User: Which surface of this plasmid stabilization protein from the Bacteroidota/Chlorobiota group does the 80-residue minibinder cover?
Target: MSWELINSSSFVKTVNKYTKHDTQFKNELIEILRILSENPYEPKLKTHKLKGALKGSLSCSINFNLRLIFSFETVTDKFGKKREVIILETIGTHYEVY
Starting binder: MKKDKEEIVKEALDLFEFLYFNRPGQAALNKKIVKAFLEELAGKSADEAEEYYESQEENYSEEDLILIEEALRIYIALLD

Reply: It covers a mostly helical face near the target's N-terminus. Binder L15, F18 and L19 in helix 1 meet a hydrophobic patch that includes target F11, V12, V15, L29 and I30, while helix 4 reaches target N7, S9, V12, K13 and N16. All structures and binding effects here are computed, not measured.

User: Take that binder as the template, meaning the best design so far. Would one expect weaker binding with F21E and D80N?

Reply: No, comparable binding is expected. Neither residue at binder position 21 keeps a steady target contact. N80 gives up the terminal aspartate's salt bridge to target K13, which suggests that this pairing is dispensable.

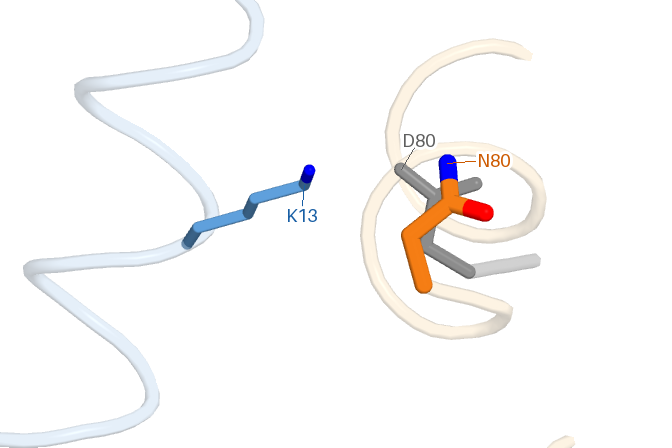
D80N beside target K13, with the old side chain gray, the new one orange and target residues blue. Here and below, any dashes link polar atoms that lie close in one sampled model; only those that persist from model to model count as bonds in the text.

User: Could F18Y with D80N weaken the predicted interaction?

Reply: Unlikely; it is predicted to stay similar. Y18 retains target V15, K26, L29 and I30, loses T19 and hydrogen bonds to the K26 backbone. The added hydroxyl finds a partner, but with the K13 salt bridge gone again there is no net gain.

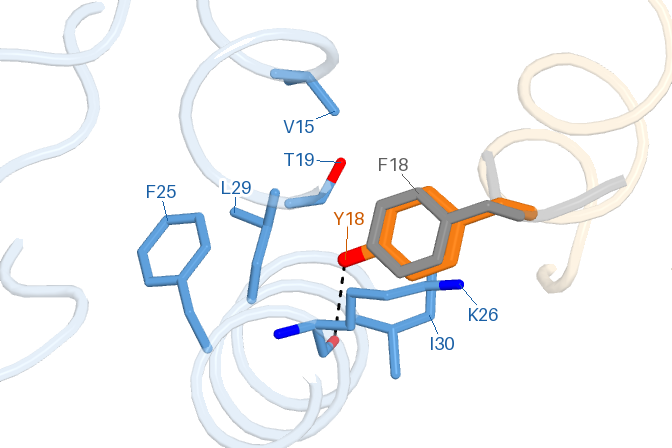
F18Y among target V15, T19, F25, K26, L29 and I30.

User: Quick check on E11L with E70R: gain, loss or wash?

Reply: A predicted wash. Binder E11's salt bridge to target K20 gives way to a leucine that only grazes N16, and R70 drops the hydrogen bond to target N7. Neither polar link seems essential.

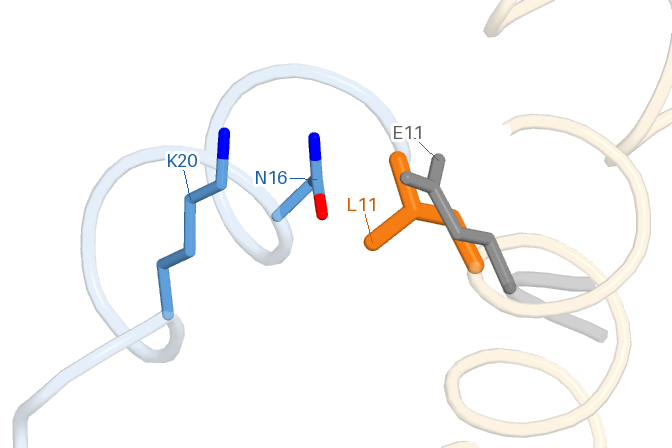
E11L near target N16 and K20.

User: True or false: the L19V, F21Y, E70H variant is predicted to bind less tightly than the template.

Reply: True, predicted binding is weaker, and the variant has no reliable placement on the target. Binder L19 lies against target F11 and V15, which a shorter valine may struggle to reach, but the three mutations cannot be separated.

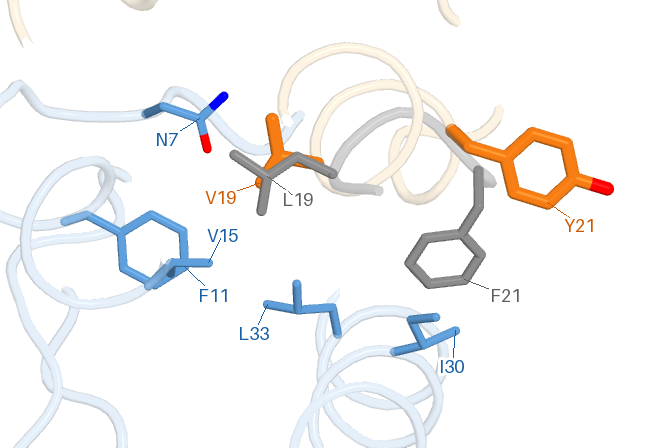
L19V and F21Y with target N7, F11, V15, I30 and L33.

User: Rank F21A against the template: which is predicted to bind more strongly?

Reply: Neither; they look equivalent in the model. Binder position 21 makes no lasting contact either way, so the ring appears unnecessary here.

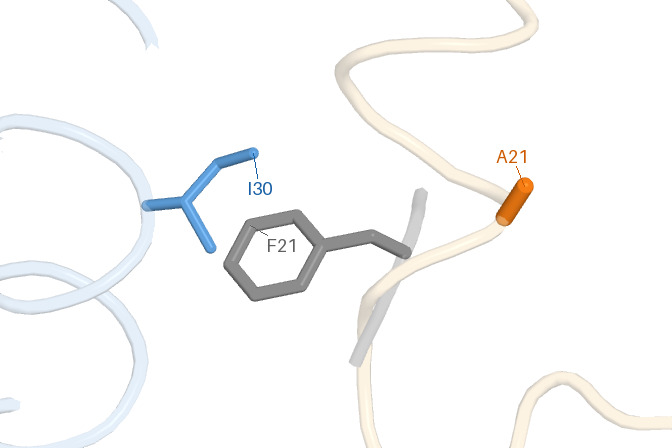
F21A near target I30.

User: Is the F18E, N22Q, A77Y variant expected to bind less well?

Reply: Yes, weaker binding is expected, and the docking is uncertain. Binder F18 sits among target V15, T19, K26, L29 and I30, a largely nonpolar setting where burying a carboxylate would be costly. That is only a plausible cause, since the mutations also enlarge binder N22, near target I30 and R34, and A77, against S9 and V12.

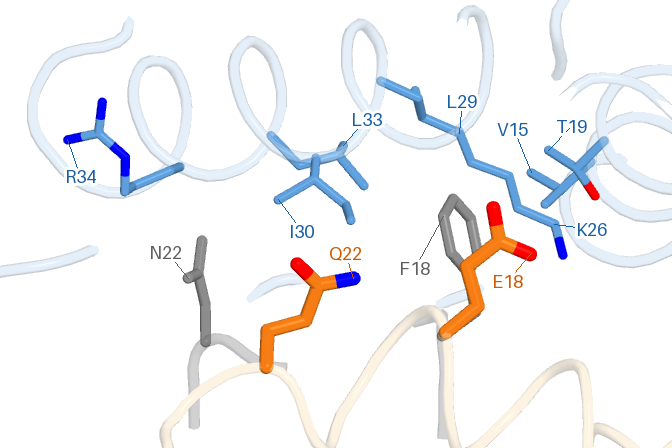
F18E and N22Q laid onto the template's pose, with target V15, T19, K26, L29, I30, L33 and R34.

User: Could E7Q, F18L and E57K weaken the modelled interaction?

Reply: Unlikely; modelled binding stays similar. L18 keeps the phenylalanine's neighbors except target L29, so an aromatic ring seems optional. Binder positions 7 and 57 remain out of steady contact, while binder E11 gains a hydrogen bond to target N16.

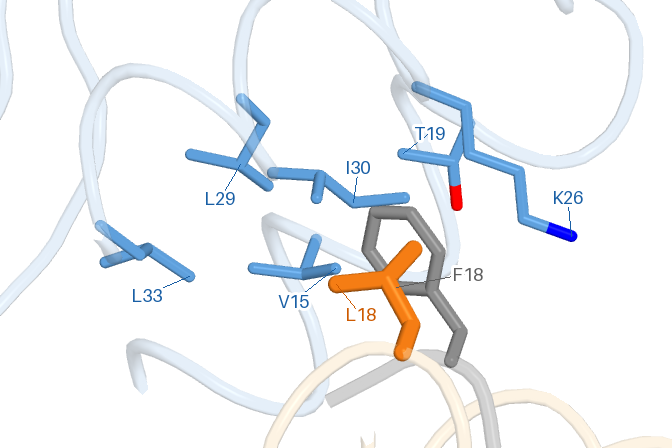
F18L among target V15, T19, K26, L29, I30 and L33.

User: Gain, loss or wash for L19F, N22A and S45T?

Reply: A large predicted gain, and this variant becomes the template. F19 keeps target F11 and V15 and extends to N7 and V12. Where binder N22 only brushed target I30 and R34, A22 nestles against I30 and L33. Loop position 45 stays off the interface.

Elsewhere, binder E7 gains a salt bridge to target K20, E11 hydrogen bonds to N16, and F18 trades T19 for L33. A broader ring and a small, helix-favoring alanine probably fit the hydrophobic patch better, though neither mutation is isolated.

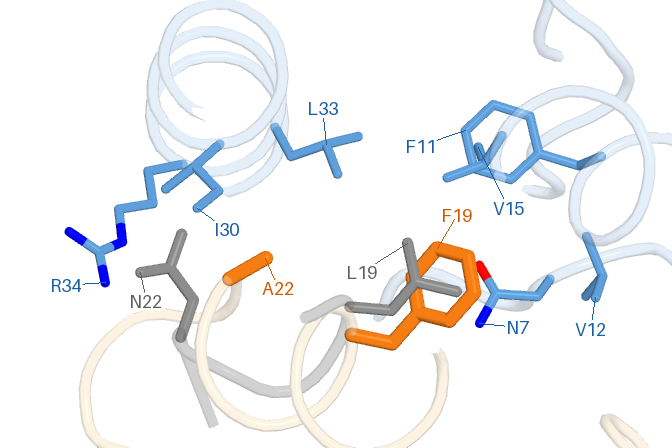
L19F and N22A with target N7, F11, V12, V15, I30, L33 and R34.

User: True or false: L79Q is predicted to bind less tightly than this new template.

Reply: False; predicted binding is roughly equal. Neither side chain at this helix 4 position engages the target. Binder E7's salt bridge to target K20 also disappears, at no evident cost.

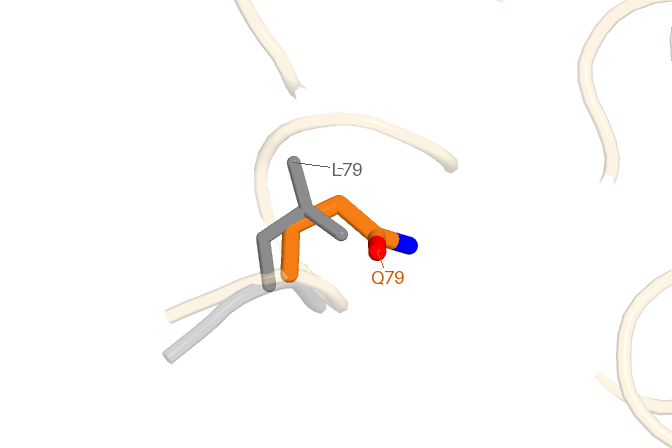
L79Q, with no target residue close enough to be drawn.

User: Which ranks higher, E7A or the template?

Reply: Neither; they are computed to be equivalent. Alanine directly removes the salt bridge to target K20. Exposed charge pairs compete with water and often add little, and binder E11 remains available to that lysine.

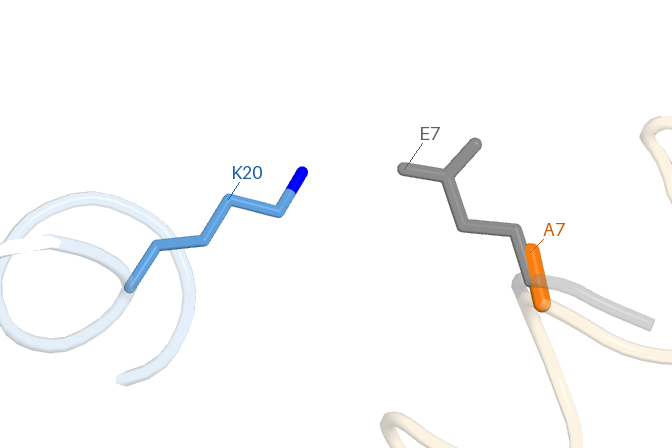
E7A near target K20.

User: Is the K3T variant expected to bind less well?

Reply: No, comparable binding is predicted. Threonine removes a positive charge from the binder's N-terminal loop, near target K20, and makes no steady contact. Binder E7's salt bridge lapses too, and any relief of repulsion brings no net benefit.

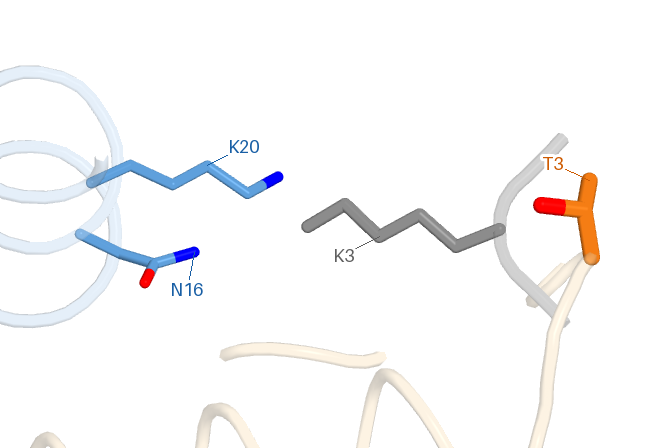
K3T near target N16 and K20.

User: Could F18L on its own weaken the computed interaction?

Reply: Unlikely; it is predicted to strengthen it, so the mutation joins the template. L18 keeps target K26 and I30 and picks up T19, while losing V15, L29 and L33. Those contacts do not explain the gain. The same mutation was part of a neutral variant earlier, so leucine may fit better now that binder F19 and A22 are its neighbors.

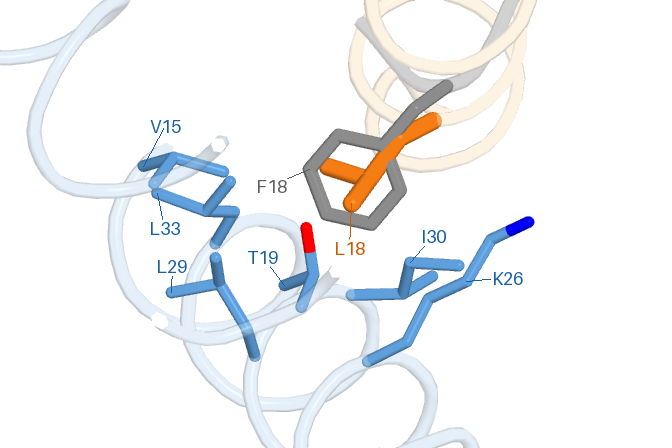
F18L with target V15, T19, K26, L29, I30 and L33.

User: Quick check on K3T with E11R: gain, loss or wash?

Reply: A wash, by prediction. T3 loses a faint touch on target N16. R11 cannot keep the glutamate's salt bridge to target K20, but it lies along that lysine and hydrogen bonds to N16 and T19. Binder E7's bridge goes too, so this edge seems tolerant even of charge reversal.

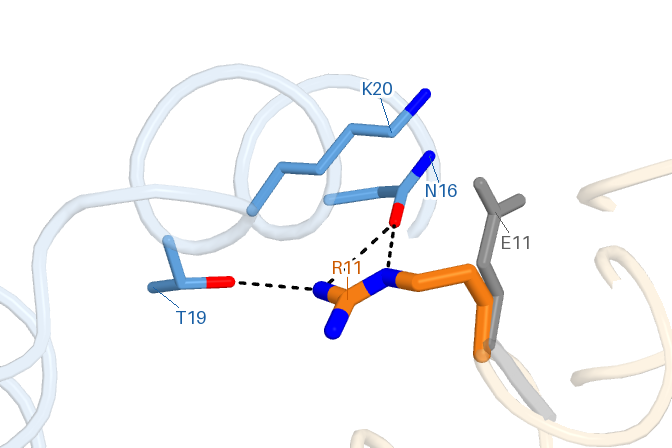
E11R with target N16, T19 and K20.

User: True or false: E7T, F21K and P24K together loosen predicted binding.

Reply: False; it is modelled as roughly equal. T7 loses the bridge to target K20. K21 keeps this position's backbone hydrogen bond to target R34 and rests against I30, but brings a like charge near K26. In the following loop, K24 contacts target E38, which the proline only skimmed. Small gains and losses may cancel.

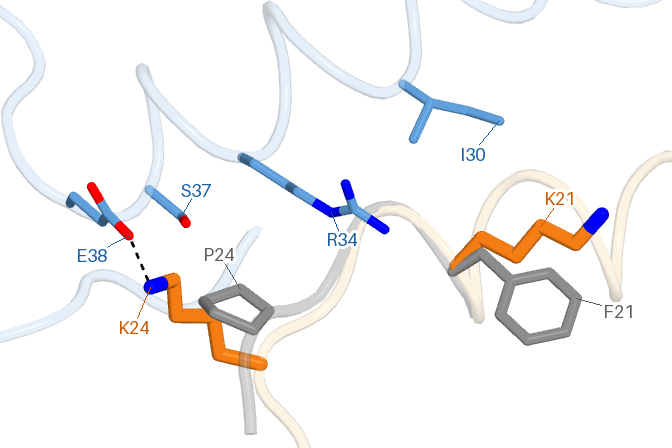
F21K and P24K with target I30, R34, S37 and E38.

User: Rank L18W against the template.

Reply: The template is predicted to bind far more strongly. W18 keeps target K26 and I30 and trades T19 for V15, L29 and L33, while binder L15 loses its contact with target V15. Phenylalanine had the same neighbors as tryptophan, so the contacts alone do not explain the drop. The bulkier indole may crowd the site.

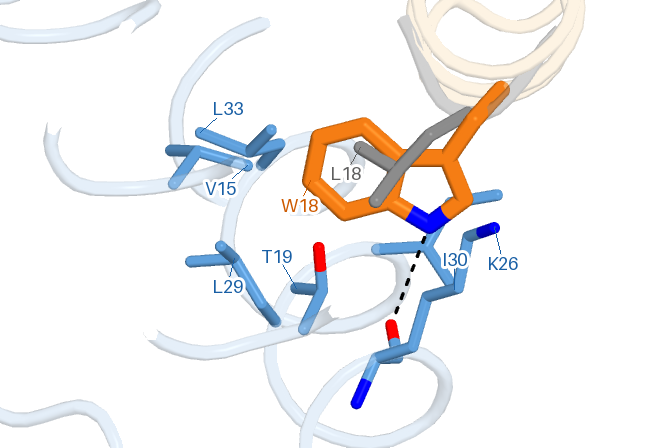
L18W among target V15, T19, K26, L29, I30 and L33.

User: Would one expect weaker binding from F21A with A77F?

Reply: No, better binding is expected, and both mutations are kept. In helix 4, F77 retains the alanine's contacts with target S9 and V12 and spreads over N7 and S8. A21 preserves the backbone hydrogen bond to target R34 and now touches I30. F21A alone was neutral on the starting binder, which points toward the new ring, but neither is tested alone on this template.

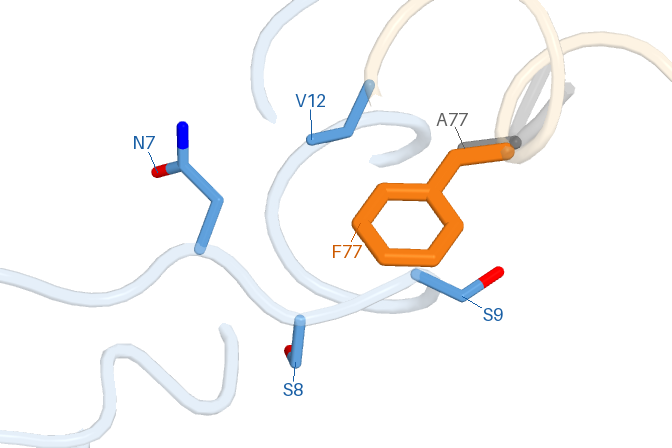
A77F against target N7, S8, S9 and V12.

User: Which design is best overall?

Reply: This last variant, carrying F18L, L19F, F21A, N22A, S45T and A77F. Its modelled interface is confident, and its predicted binding is far better than the starting binder's.
Final binder: MKKDKEEIVKEALDLFELFYAARPGQAALNKKIVKAFLEELAGKTADEAEEYYESQEENYSEEDLILIEEALRIYIFLLD

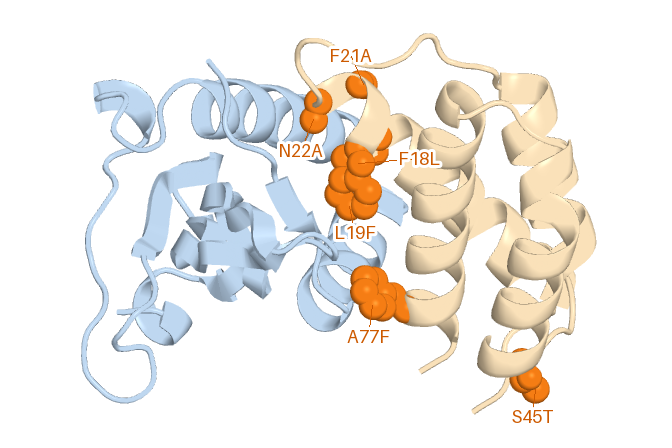
The final complex, with the target pale blue, the binder pale orange and side chains that differ from the start as orange spheres.

User: What does this target want from a binder?

Reply: The predictions favor well-sized hydrophobic side chains. On binder helix 1, that means phenylalanine at 19 against target F11, V12 and V15, leucine at 18 against T19, K26 and I30, and a small alanine at 22 against I30 and L33. Alanine suffices at 21, whose hydrogen bond to target R34 uses the backbone. On helix 4, they favor phenylalanine at 77 over target N7, S8, S9 and V12. Binder L15 and L78 complete the interface near target N16, though neither is varied. The preferences at 19, 22 and 77 all rest on combined mutations.

Salt bridges to target K13 and K20 appear optional. The clearest thing to avoid is tryptophan at binder position 18. Glutamate there and valine at 19 are also suspect, although each appears only alongside other mutations.